The target is the large ribosomal subunit protein eL30 from Euryarchaeota.

Target sequence: MVDVASLIRKAVETGEVILGSERTIKGLKNGKIKMVIVSNNCPNEVKEDIRHYCSISGAKFREFNGDNHRLGAACGKPFAVSVLGIVNPGESKILEEEVEMG

Starting binder: QYYDEDKMTAEEFIDSLRYNIAKFYGISEEEVTPELLIAVLRLFIREGDKERAEEVLAEFLAAQ

The predicted pose of the binder on its target:
């Protein structure tokens, strides 16, 4: 088991990560995103839309074992994050890990 | 559940943000000053979903 929050933080610090559902969906439509992570309290309609776009674009879909406040904190932000999209993991191993998030 | 940033009133958005700021910094919601709210809202605009947050900031500033 790996500390997913630290892998997310590394991706934010060393790679390219999109924060927010609207910006993430736009990135999925453009084929830029390799993985989407959603909070465990992300609304079901939003989660299903994201899952659909992931299946079309080939992006991986994962659920974070924490709410949007915890996911925001994992990103090192004082605002909540319900959805994020990883464009470039940088030095993070986040794309290589099996889902233990939820 | 239907309370994401795009569907919130400005009041609801600010209330949600105040809660998150308080939890993030380990302070009470009453200790979240308008100045801190504005600073975090501007950070959100820079780094997150921008459009709704810009509307909320404009409404909050007009109400000050």
């Amino acid at each position: 088991m790996v500390d997913v929050a630290s892998l997310i933080r590394k991706a934010v610090e060393t790679g390219e990560v999109i924060l927010g559902s609207e910006r993430t969906i736009k990135g999925l439509k453009n084929g830029k995103i390799k993985m989407v992570i959603v909070s465990n309290n992300c609304p079901n309609e939003v989660k299903e839309d994201i899952r659909h776009y992931c299946s079309i674009s080939g992006a991986k879909f994962r659920e974070f074992n924490g709410d949007n406040h915890r996911l925001g904190a994992a990103c090192g932000k004082p605002f909540a994050v319900s959805v994020l999209g990883i464009v470039n993991p940088g030095e993070s191993k986040i794309l290589e890990e099996e889902v233990e998030m939820g | 559940q239907y309370y994401d940033e795009d569907k919130m009133t400005a009041e609801e958005f600010i209330d949600s943000l105040r809660y998150n700021i308080a939890k993030f910094y380990g302070i009470s919601e009453e200790e979240v000053t308008p100045e801190l709210l504005i600073a975090v809202l501007r950070l959100f605009i820079r780094e997150g979903d921008k459009e709704r947050a810009e509307e909320v900031l404009a409404e909050f500033l007009a109400a000050q």

The structures and binding effects here are a prediction model's presumably reasonable guesses, and none has been measured.

Round 1 is Q1L, at the binder's N-terminus, where Gln1 has no lasting contact with the target. The swap yields a binder predicted to grip less firmly than the starting design, which remains the baseline. The model cannot place the variant reliably, so no contacts are available to explain why.

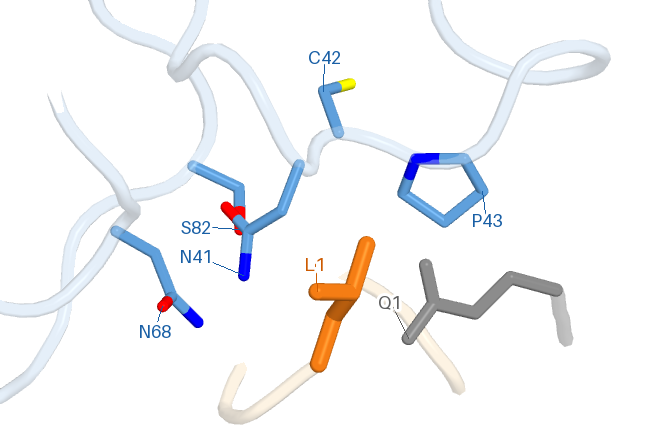
Q1L overlaid on the earlier pose near target Asn41, Cys42, Pro43, Asn68 and Ser82, with the old side chain gray, the new one orange and target residues blue. Throughout, dashed lines are the polar contacts of just the one model drawn; some don't hold up in repeat predictions, and the text doesn't count them.

Round 2 is F44G, in the binder's second helix, where Phe44 rests against target Phe79. Predicted binding is far better than the baseline's, so the swap is kept. Gly44 only grazes Phe79, and the pose shifts. Binder Phe13 and Ser16 now meet target His69, while binder Tyr2, Leu17 and Tyr19 give up contacts. The bulky ring may have been keeping the binder from seating well.

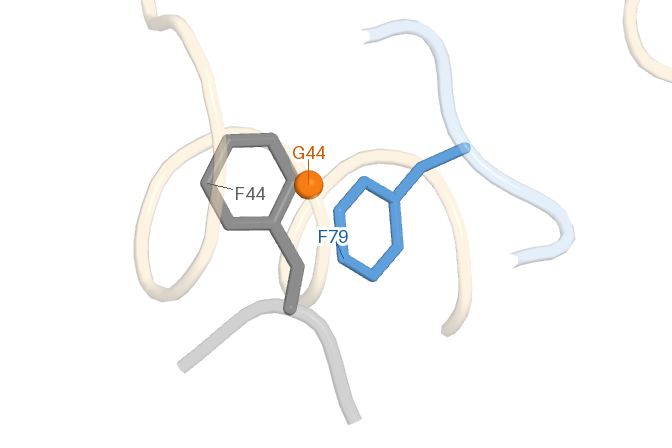
F44G beside target Phe79.

Round 3, G44I, replaces that glycine and its faint contact with target Phe79. If tested, it should come out about level with the baseline, so Gly44 stays. Ile44 leans on Phe79, and the pose moves again, taking binder Phe13 and Ser16 off target His69. Since glycine and isoleucine do equally well, the likely lesson is to avoid a large ring here.

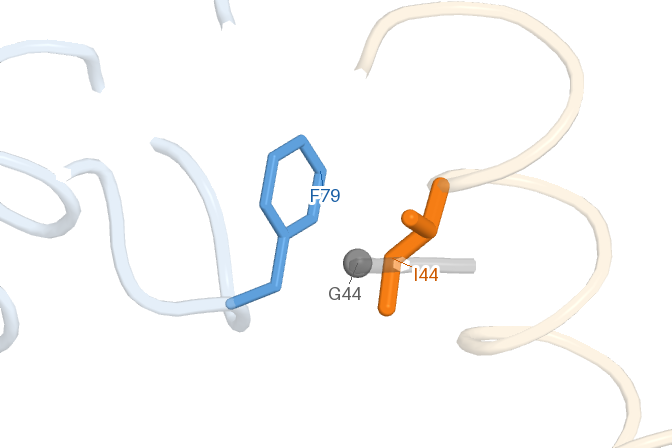
G44I beside target Phe79.

Round 4 is D4P, in the binder's N-terminal loop, where Asp4 makes no steady target contact. The prediction classes it as affinity-enhancing, and it joins the baseline. Pro4 only brushes target Asn41 and Pro43, but binder Glu5 gains a backbone-to-backbone hydrogen bond with Asn41 and contact with Pro43. Proline restricts the backbone, which may hold the loop in a useful shape.

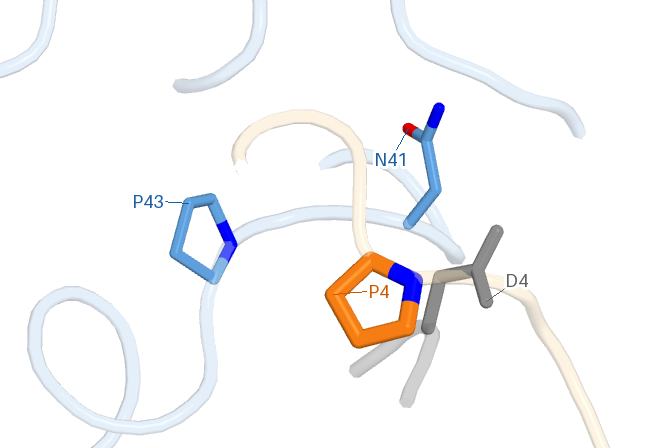
D4P near target Asn41 and Pro43, with the old binder overlaid on the new pose.

Round 5, L17N, changes a first-helix leucine that lightly touches target His69, Pro78, Phe79 and Ala80. The resulting binder is expected to hold less firmly than the baseline. Asn17 contacts His69 and hydrogen bonds to the Pro78 backbone, but that may not repay the cost of putting an amide in a largely nonpolar spot.

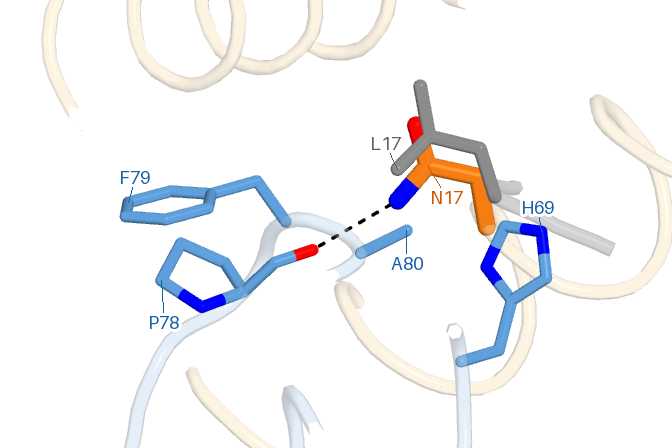
L17N among target His69, Pro78, Phe79 and Ala80.

Round 6 is V40K. Val40, in the binder's second helix, sits against target Pro78 and Phe79. Modelled binding is far worse than the baseline's, and no dependable pose emerges. A long, charged side chain is probably a poor match for those two nonpolar rings.

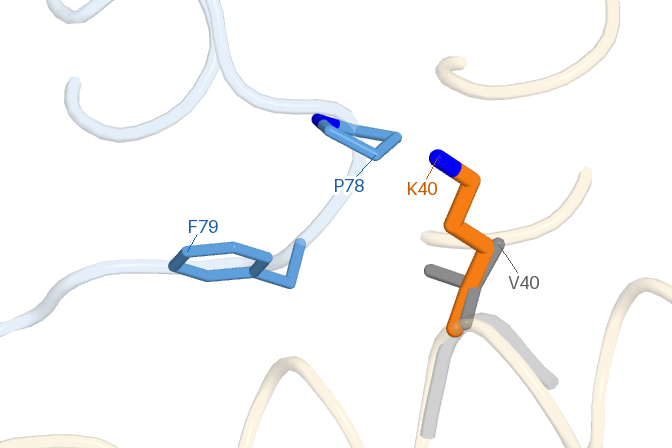
V40K overlaid on the earlier pose beside target Pro78 and Phe79.

Round 7, D6F, replaces a binder loop aspartate that lies against target Pro43. In a test, it would be expected to trail the baseline. Phe6 finds no steady partner, and binder Glu5 loses its hold on target Asn41 and Pro43. New salt bridges form to target Glu22 and Arg23, but apparently do not make up for the detached loop.

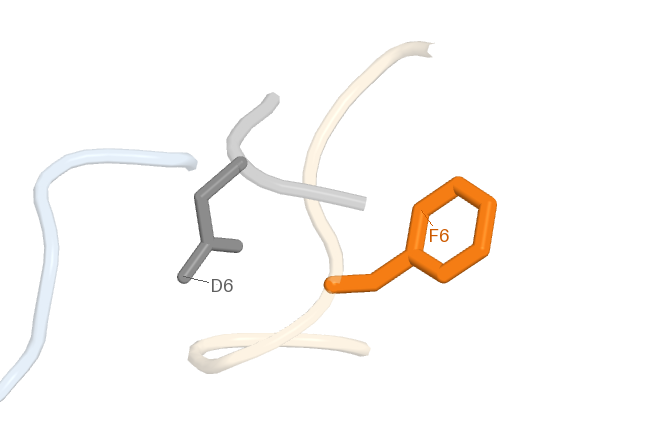
D6F with the old binder overlaid on the new pose and no target residue close enough to draw.

Round 8 is K50F, in the loop after the binder's second helix, where the Lys50 backbone hydrogen bonds to target Glu22. It is predicted to be strongly affinity-reducing. The pose is too uncertain to read, though losing a positive charge beside that acidic residue is a plausible cause.

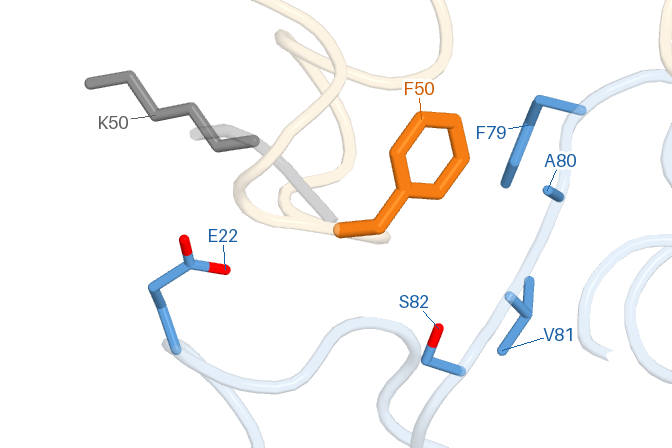
K50F overlaid on the earlier pose near target Glu22, Phe79, Ala80, Val81 and Ser82.

Round 9, L17F, returns to the binder leucine that skims target His69, Pro78, Phe79 and Ala80. This gives a far weaker predicted grip than the baseline has. Phe17 presses on His69 and Phe79, while binder Asp49 loses a hydrogen bond to target Ser82. Asparagine also added contact here and fell short, which suggests that leucine's moderate size and nonpolar character matter more than closer contact.

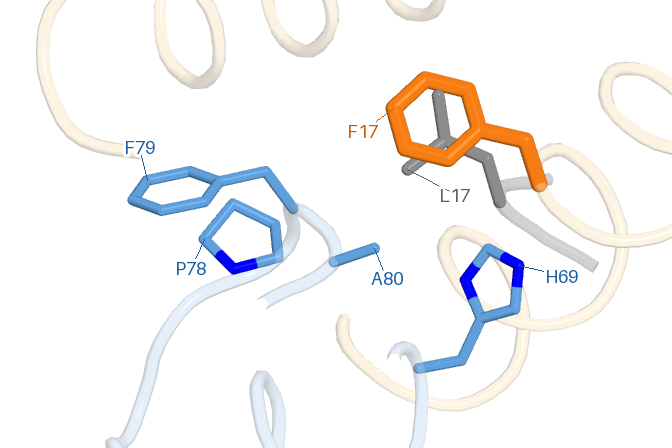
L17F among target His69, Pro78, Phe79 and Ala80.

Round 10 is Y25E, at a first-helix tyrosine that just reaches target Pro78. Computed binding is worse than the baseline's. Glu25 has no lasting target contact, and binder Glu5 and Asp6 come off target Pro43. The tyrosine may help support the binder's shape, although the contacts do not establish that.

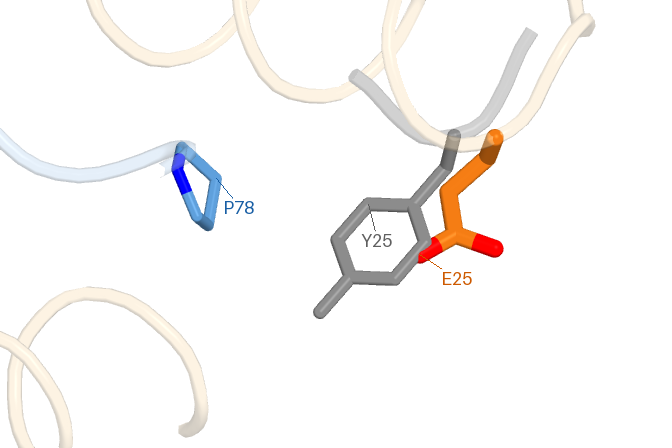
Y25E near target Pro78.

Round 11 is E5P. In the binder's N-terminal loop, Glu5 shares a backbone hydrogen bond with target Asn41 and touches target Pro43 and Asn68. Put to the test, the variant should fall behind the baseline. Pro5 keeps none of these contacts, and binder Tyr2 and Asp6 also let go. Proline has no backbone NH and allows few conformations, so it may be unable to present the loop as glutamate does.

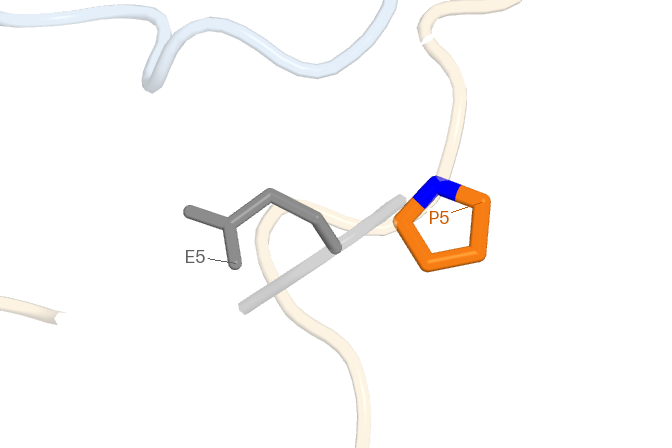
E5P with the old binder overlaid on the new pose and no target residue close enough to draw.

Round 12, Y19Q, changes a first-helix tyrosine with no steady target contact in the baseline. Its predicted class is affinity-reducing. Gln19 makes no steady contact either, and binder Asp49 loses a hydrogen bond to target Ser82. The contacts offer little explanation beyond that.

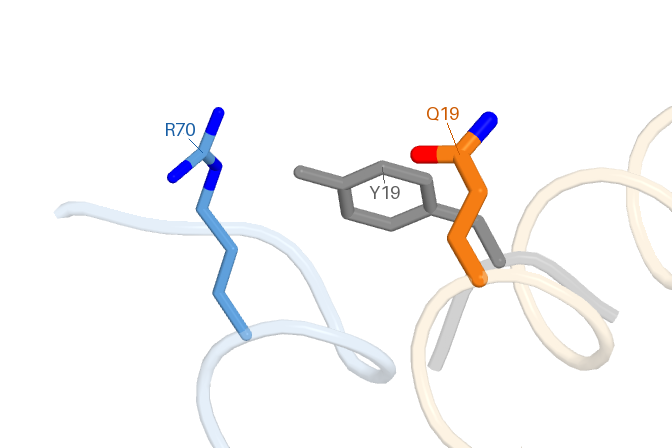
Y19Q near target Arg70.

Round 13, E5I, again replaces the binder glutamate that engages target Asn41, Pro43 and Asn68. The modelled grip is looser than the baseline's. Ile5 keeps the backbone bond and touches Asn41 and Asn68, but both it and binder Asp6 are off Pro43. The backbone bond is evidently not enough. As neither proline nor isoleucine matches glutamate, a flexible polar side chain probably suits this asparagine-rich patch.

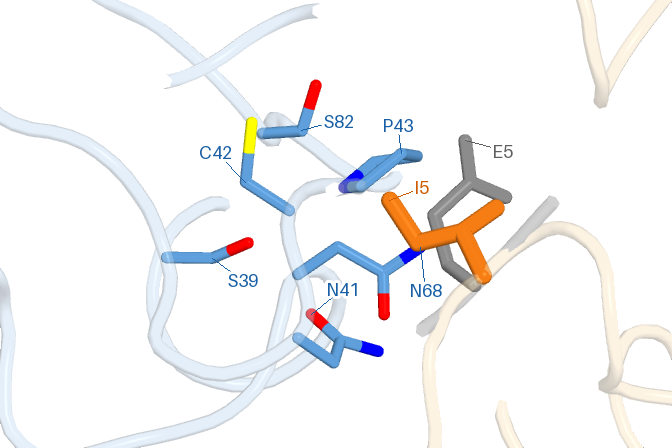
E5I near target Ser39, Asn41, Cys42, Pro43, Asn68 and Ser82.

Round 14 is F13H, in the binder's first helix, where Phe13 lies against target His69 and Ala80. Binding is predicted to be better than the baseline's, and the swap is carried forward. His13 hydrogen bonds to His69, which phenylalanine's ring cannot do. The N-terminal loop also rearranges: binder Tyr3 meets target Pro43, and binder Glu5 trades its backbone bond with target Asn41 for a hydrogen bond to target Asn44. Either change could contribute.

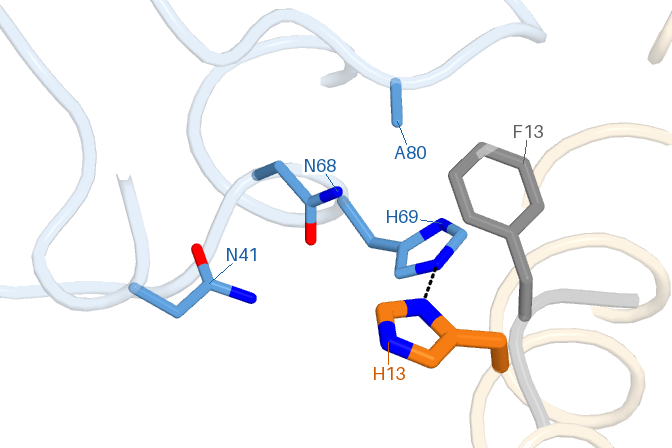
F13H near target Asn41, Asn68, His69 and Ala80.

Round 15, Y3R, replaces the binder tyrosine now resting on target Pro43. If tested, it should land behind the baseline. Arg3 only grazes target Asn41, and binder Glu5 loses target Asn44, although binder Tyr2 picks up contacts. Aromatic rings stack well on proline, so Tyr3 may help anchor the loop.

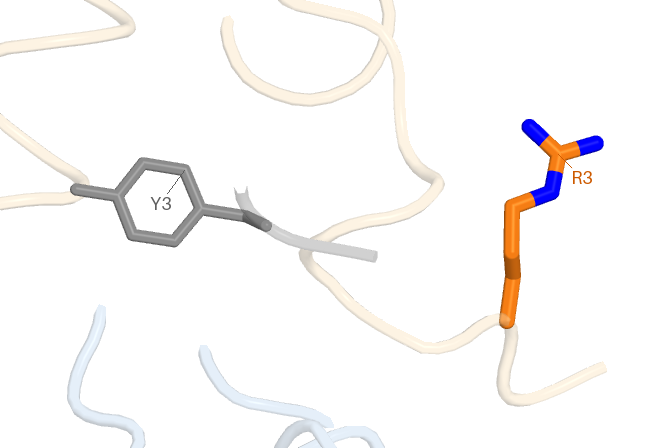
Y3R with the old binder overlaid on the new pose and no target residue close enough to draw.

Round 16 is D49E, in the loop after the binder's second helix. Asp49 touches target Val81 and Ser82 and hydrogen bonds to the backbone of Ser82 and Val83. The swap is computed to be affinity-enhancing and is kept. Glu49 gives up the Val83 bond but keeps the others, adding hydrogen bonds to target Asn68 and Ser82 and contact with target Ala80. The extra methylene probably lets the same charge reach more partners.

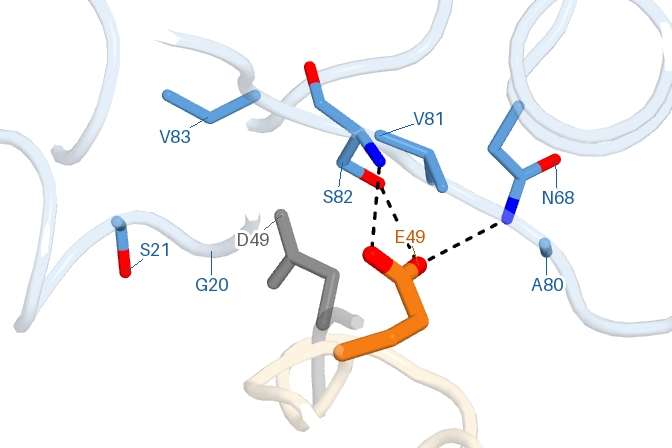
D49E among target Gly20, Ser21, Asn68, Ala80, Val81, Ser82 and Val83.

The best design overall is D4P/F13H/F44G/D49E, which has a confidently modelled interface and is predicted to bind far better than the starting design.

Final binder: QYYPEDKMTAEEHIDSLRYNIAKFYGISEEEVTPELLIAVLRLGIREGEKERAEEVLAEFLAAQ

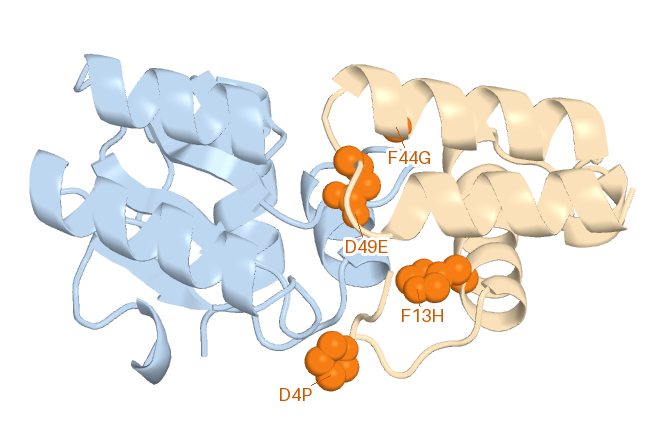
The whole final complex, with the target pale blue, the binder pale orange and side chains that differ from the start shown as orange spheres.

For this target, the predictions favor nonpolar cover over Pro78 and Phe79, supplied by binder Phe24, Val40 and Leu43. Keep leucine at nearby position 17 and glycine or isoleucine at 44. Avoid phenylalanine at either, asparagine at 17 and lysine at 40.

Around that patch, the predictions favor hydrogen-bonding side chains with the right reach. Binder His13 and Asn20 engage target His69, and Glu49 spans target Asn68 and Ser82. Binder Glu47 and Lys50 supply opposite charges for target Arg23 and Glu22 respectively, and phenylalanine at 50 is strongly disfavored.

Along target Asn41, Pro43 and Asn44, the preferred binder loop has an aromatic Tyr3, a rigid Pro4 and polar Glu5 and Asp6, with no proline or isoleucine at 5 and no phenylalanine at 6. Binder Gln1, Tyr19 and Tyr25 are also worth keeping, since the swaps tried there weaken predicted binding even though these residues make little or no contact with the target.